# A nanobody against Helicobacter ATP synthase subunit delta

The starting design was a 113-residue nanobody set against a largely helical face of Helicobacter ATP synthase subunit delta. All structures and binding effects here were computed, not measured, and may be mistaken.

Target: MEEIIAKKYANALIKTYPQNILKNIFASLCDISNALSIQKCQEIVHSPYITKQAKTDFILSLLKHKESEIFIKILSQNNRIEIIPFITKALKKHFMDTEKKYEAILYVAQELDSATISTMTNNLSKKLNVDIAIKQCLTKIDGIKLIVQDLGIEISFAKERFFENLKSHILKAI

Starting nanobody: QVQLVESGGGLVQPGRSLRLSCAASGYTISRAFMAWYRQAPGKQRELVASIFPEDIIYYADSVKGRFTISRDNGKNTVYLQMNSLKPEDTAVYYCNVYVYNYWGQGTQVTVSS

Numbering runs sequentially along each chain, without antibody conventions. The nanobody's CDR2 bridged two stretches of the target, around A12 and I74, with its F52 against the target's A12, L13, Y17, F71 and I74. From CDR1, F33 lay against the target's T16, I70 and I74, while CDR3 reached the target's T16, Y17 and I70. Each round mutated the baseline, the best design up to that point.

## CDR2 and the neighbouring loops

Round 1 changed E to Y at position 54 and Y to Q at position 58, and predicted binding was sharply reduced. Binder E54 had formed a salt bridge with target K15, and binder Y58 had rested against target K73, I74 and Q77. The variant could not be placed reliably, leaving the responsible mutation unclear.

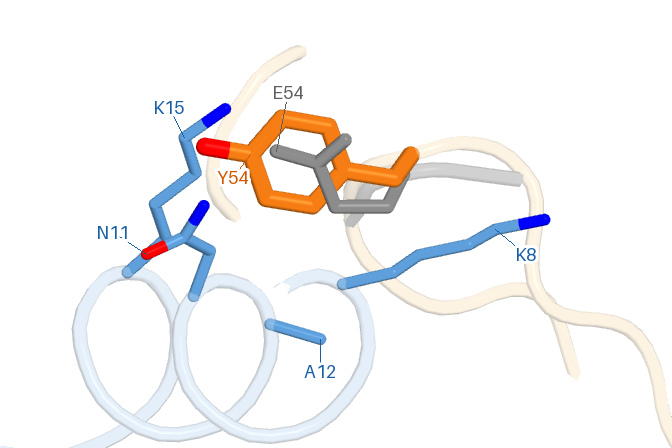
E to Y at position 54, overlaid on the earlier pose, with the old side chain gray, the new orange and target K8, N11, A12 and K15 blue. Each close-up shows one of several predicted models, with close polar atoms joined by dashes; the description keeps to bonds found in a majority of the models.

With P to V at position 53 and V to P at position 99, round 2 likely ranked far above the baseline, and replaced it. Binder V53 kept target A12 but left K15, while binder P99 kept target Y17 and exchanged T16 for E67. Binder Y98 also gained a backbone hydrogen bond with target Y17. Proline may have braced CDR3 favorably, though neither mutation was tested alone.

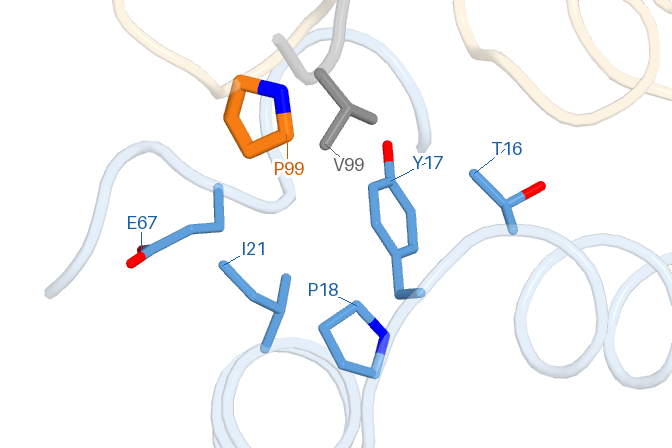
V to P at position 99, with target T16, Y17, P18, I21 and E67.

Round 3's mutant, F to N at position 52, was expected to bind far less avidly. The ring had nestled among target A12, L13, T16 and F71, and without it no dependable pose emerged. A polar amide probably suited this mostly hydrophobic patch poorly.

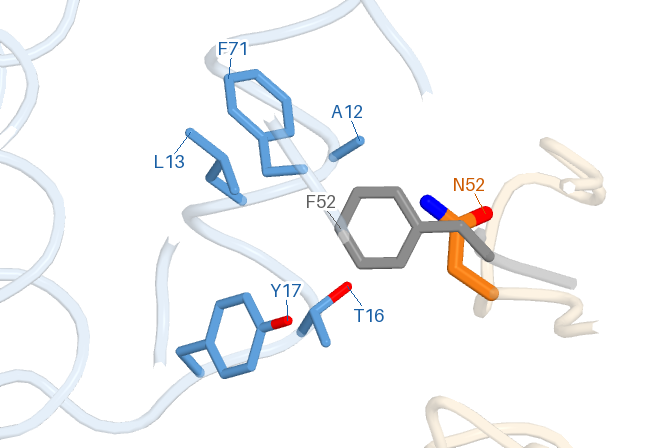
F to N at position 52, with target A12, L13, T16, Y17 and F71.

In round 4, the computed effect of R to D at position 31 and F to W at position 33 was a large reduction in binding. Binder R31 had only grazed target K15 and T16, whereas binder F33 sat against target Y17, I70 and I74. Tryptophan may have been too bulky there, but the pose was uncertain and the charge reversal could also have mattered.

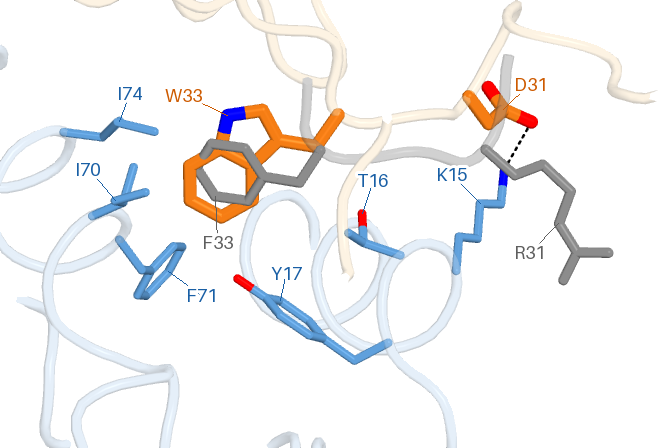
F to W at position 33 and R to D at position 31, with target K15, T16, Y17, I70, F71 and I74.

Round 5 tried Y to P at position 58, and the modelled interaction lost strength. The tyrosine's contacts with target K73 and Q77 gave way to one with N78, and the nanobody shifted, pulling its L47 off target I70 and its I56 off I74. Proline restricts the backbone and lacks an amide hydrogen, so it may have distorted this strand.

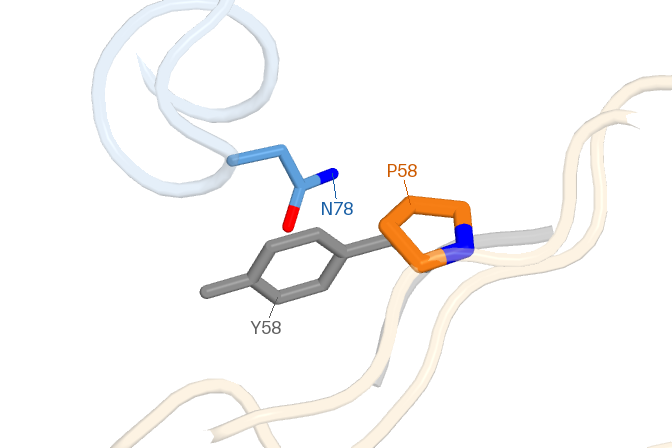
Y to P at position 58 near target N78, with the old binder overlaid on the new pose.

## The hydrophobic centre and its rim

After round 6's F to L at position 52, predicted affinity was higher, making this the baseline. Leucine retained target A12, T16 and F71 while giving up L13, and binder F33 now reached F71 too. The patch apparently did not need an aromatic ring, and a smaller hydrophobe may have let the surfaces settle together.

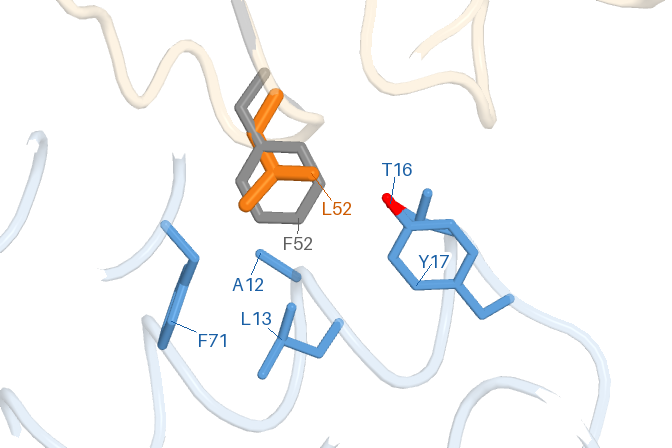
F to L at position 52, with target A12, L13, T16, Y17 and F71.

In round 7, predicted binding after S to D at position 50 and L to V at position 52 fell steeply. Binder S50 had skimmed target I70 and I74, an unwelcoming place for a charge, and valine may have been too short to reach target F71 as leucine had. With no trustworthy pose, both explanations remained conjecture.

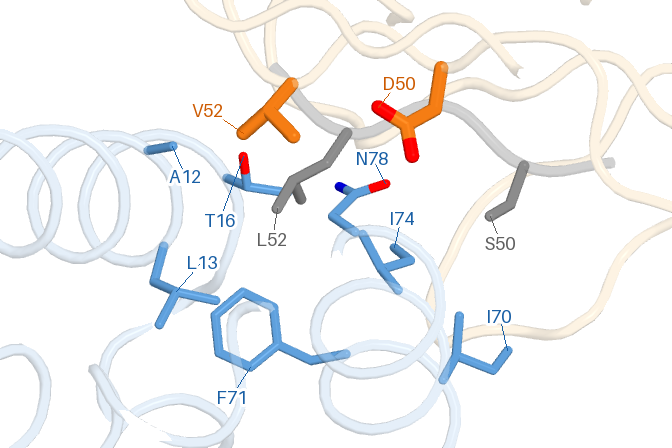
L to V at position 52 and S to D at position 50, with target A12, L13, T16, I70, F71, I74 and N78.

With Y to F at position 58 and Y to L at position 98, round 8 likely ranked far below the baseline. Binder F58 preserved the tyrosine's contacts with target K73, I74 and Q77. Binder Y98 had hydrogen bonded to target Y17 and the backbone of K66, E69 and I70, and touched E67 and I70; leucine kept only the I70 contact. Losing that polar anchor was the more plausible cause.

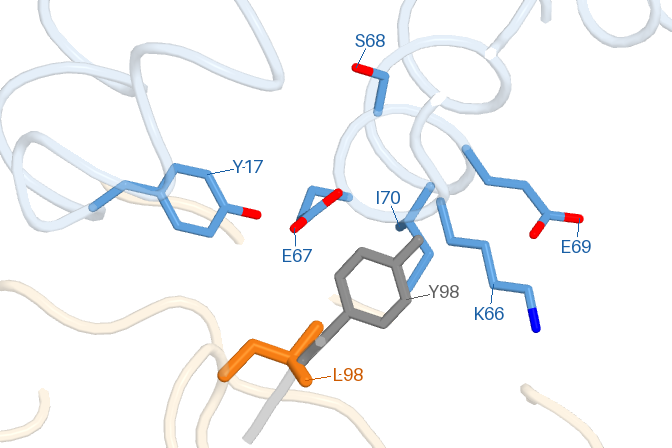
Y to L at position 98, with target Y17 and K66 through I70.

Round 9's mutant, R to Y at position 31 and I to S at position 56, was predicted to bind much less avidly. Binder R31 had hydrogen bonded to the backbone of target K15, and binder I56 had covered target K8, Y9 and I74. Serine offered little nonpolar surface in exchange, but the variant's placement was too uncertain to apportion the loss.

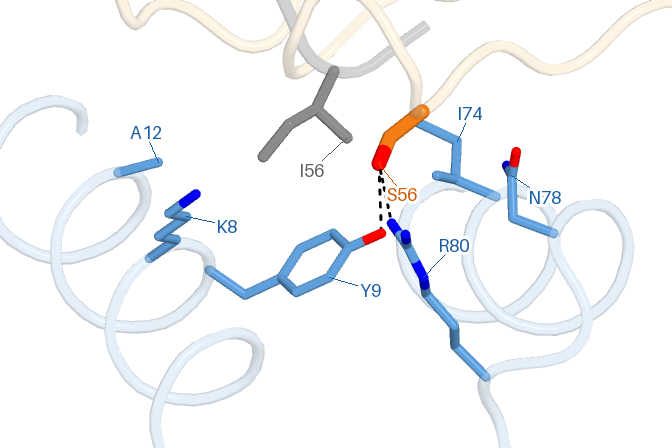
I to S at position 56, with target K8, Y9, A12, I74, N78 and R80.

In round 10, the computed effect of I to V at position 57 and Y to F at position 100 was about neutral, so neither was kept. Either side chain at 57 merely brushed target I74, Q77 and N78, while binder F100 met target I21 more firmly. The salt bridge from binder E54 to target K15 disappeared as one formed from binder D55 to target K8.

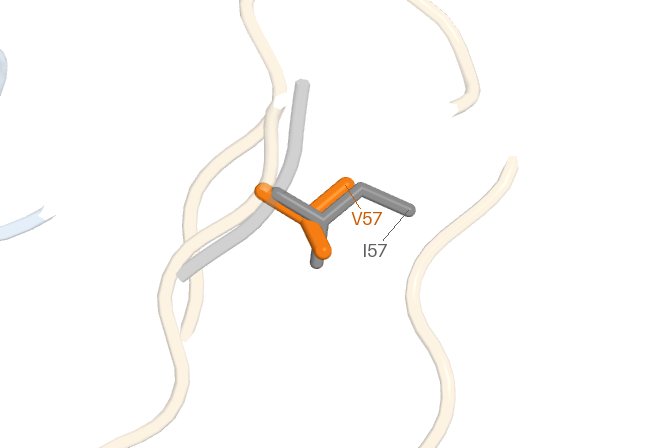
I to V at position 57, with no target residue close enough to draw.

## Along the target's I70 to N78 stretch

Round 11 combined F to A at position 33 with Y to G at position 58, and the modelled interaction gained strength, giving a new baseline. Binder A33 kept target Y17 but released I70, F71 and I74, and binder G58 scarcely reached the target. Meanwhile, binder L47, S50 and L52 gained target K73, I70 and I74, respectively, although L52 left A12 and T16. Removing both rings perhaps let this helix sit closer; the credit belonged to the pair.

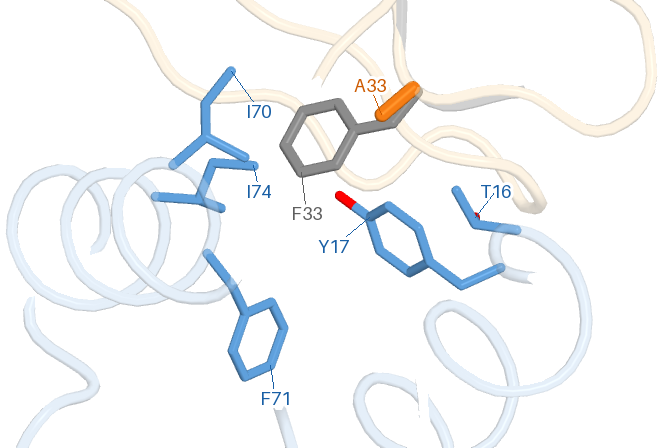
F to A at position 33, with target T16, Y17, I70, F71 and I74.

After round 12's I to L at position 56 and Y to S at position 100, predicted affinity was lower. Binder L56 added target F71 and I74 to Y9 and A12, but binder L52 lost F71, suggesting competition for the same space. Binder S100 lost target I21, and binder A33 slipped off target Y17. Either mutation could have been responsible.

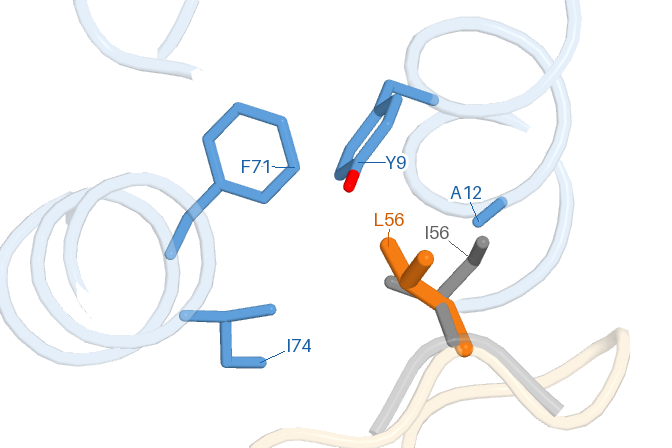
I to L at position 56, with target Y9, A12, F71 and I74.

In round 13, predicted binding after I to L at position 57 and Y to W at position 59 dropped heavily. Binder W59 maintained the backbone hydrogen bond to target Q77, but binder L57 lost the one to N78, and binder K64 no longer bonded to Q77's backbone. This polar edge may have loosened, outweighing any relief from separating binder K64 and the like-charged target K52.

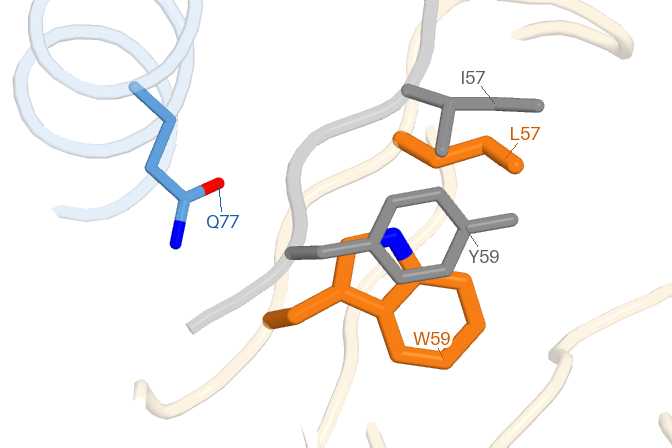
I to L at position 57 and Y to W at position 59, with target Q77.

## The CDR2 tip and the flanking surfaces

With V to T at position 53 and E to P at position 54, round 14 likely ranked alongside the baseline, which stayed. Binder T53 touched target A12 in place of K15 and T16, losing a backbone hydrogen bond to T16. Binder P54 made no lasting contact, so the salt bridge to target K15 vanished. A new hydrogen bond from binder Y37 to target K73 may have compensated.

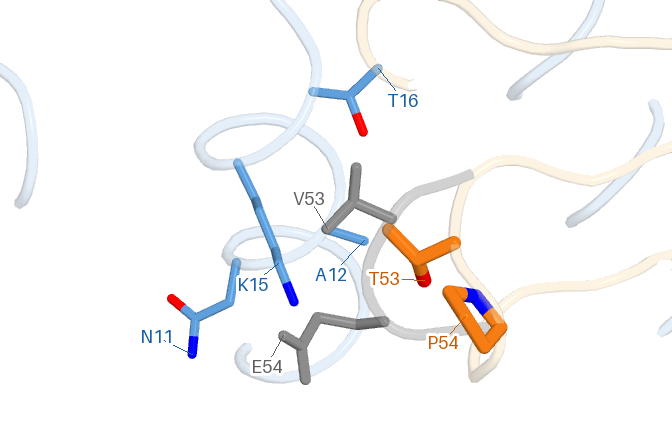
V to T at position 53 and E to P at position 54, with target N11, A12, K15 and T16.

Round 15's mutant, E to L at position 54 and Y to F at position 59, was expected to bind much like the baseline and was not retained. Binder L54 lay along target N11, A12 and K15, and binder F59 kept the backbone bond to target Q77. The salt bridge again looked dispensable, as did the hydroxyl at 59.

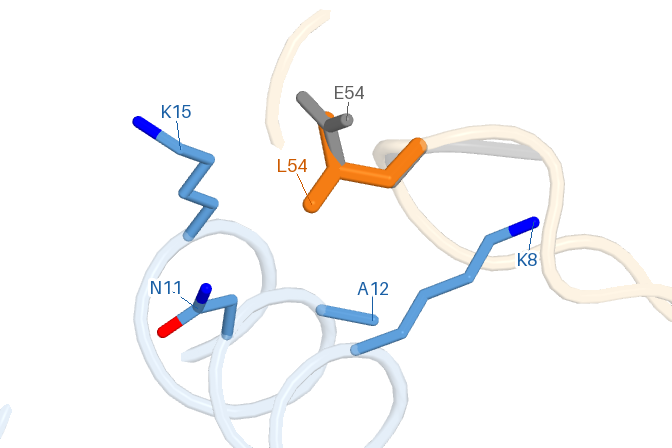
E to L at position 54, with target K8, N11, A12 and K15.

In round 16, the computed effect of A to F at position 32 and P to E at position 99 was a large loss of binding. Binder F32 reached target I21, but binder E99 abandoned proline's contacts with target Y17, I21 and E67. Binder Y98 also lost its hold on target K66 and E67. A flexible acid near the target's E67 may have unsettled CDR3, though the new ring could have contributed.

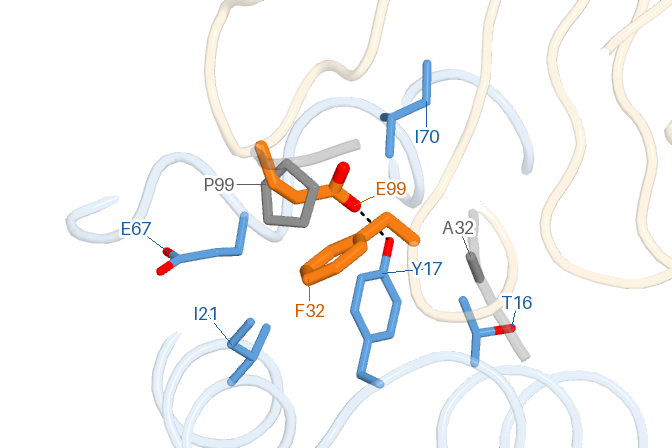
P to E at position 99 and A to F at position 32, with target T16, Y17, I21, E67 and I70.

Round 17 made A to S at position 35, and the modelled interaction roughly kept its strength, so alanine stayed. Both small side chains only grazed target I70. Binder Y98 gained a hydrogen bond to target E69 while binder S50 lost I70, changes that perhaps cancelled.

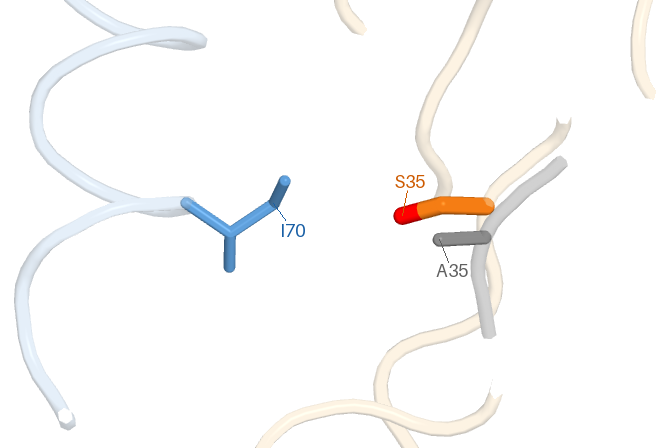
A to S at position 35, with target I70.

After round 18's L to P at position 52 and G to R at position 58, predicted affinity was far lower, and no credible pose was found. Proline removed the leucine that had met target F71 and I74, while arginine put bulk and positive charge where glycine had skimmed target I74 and Q77, near K73. Either could have disrupted the fit.

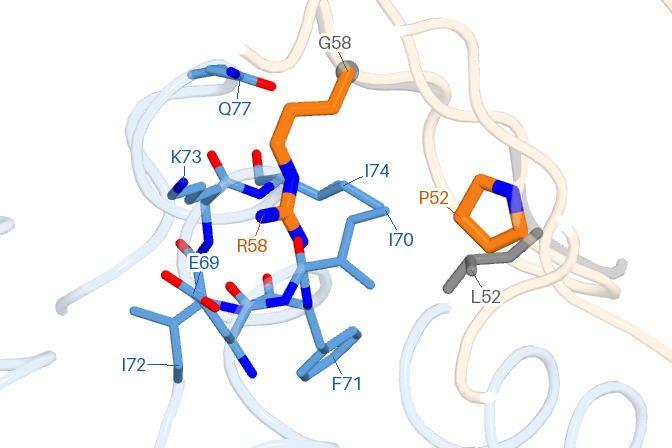
L to P at position 52 and G to R at position 58, overlaid on the earlier pose, with target E69 through I74 and Q77.

## What the target wants from a binder

The best design was that of round 11, carrying A33, L52, V53, G58 and P99. It was predicted to bind far better than the start, with a confidently modelled interface.

Final nanobody: QVQLVESGGGLVQPGRSLRLSCAASGYTISRAAMAWYRQAPGKQRELVASILVEDIIGYADSVKGRFTISRDNGKNTVYLQMNSLKPEDTAVYYCNVYPYNYWGQGTQVTVSS

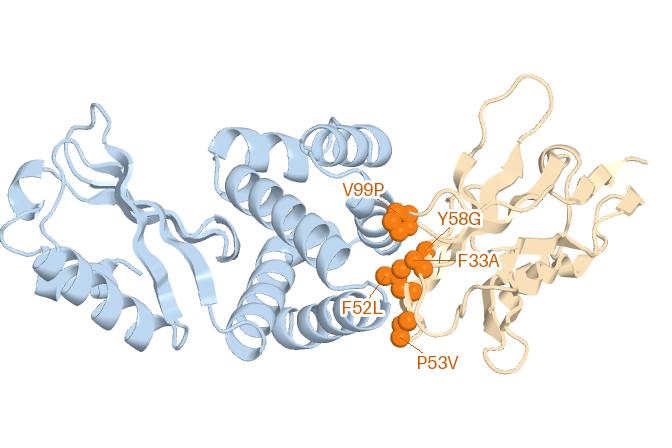
The final complex, target pale blue and binder pale orange, with side chains that differ from the start as orange spheres.

The predictions favored a compact hydrophobic centre: binder L52 against target F71 and I74, binder I56 against target Y9 and A12, and small residues at 33 and 58 together, with binder L47 and S50 meeting target I70. In CDR3 they favored Y98 bonding to the target backbone at K66, P99 (gained alongside V53) against target Y17, I21 and E67, and probably an aromatic residue at 100. Backbone hydrogen bonds from binder I57 and Y59 to target N78 and Q77 held the other edge.

Binder position 54 tolerated losing its charge, and conservative swaps at 35, 53, 57, 59 and 100 could be neutral. The predictions argued against asparagine at 52 and proline at 58. Less certainly, because the mutations came in pairs, they discouraged valine or proline at 52, acids at 50 or 99, serine at 56, tryptophan at 33 or 59, and replacing binder R31 or Y98.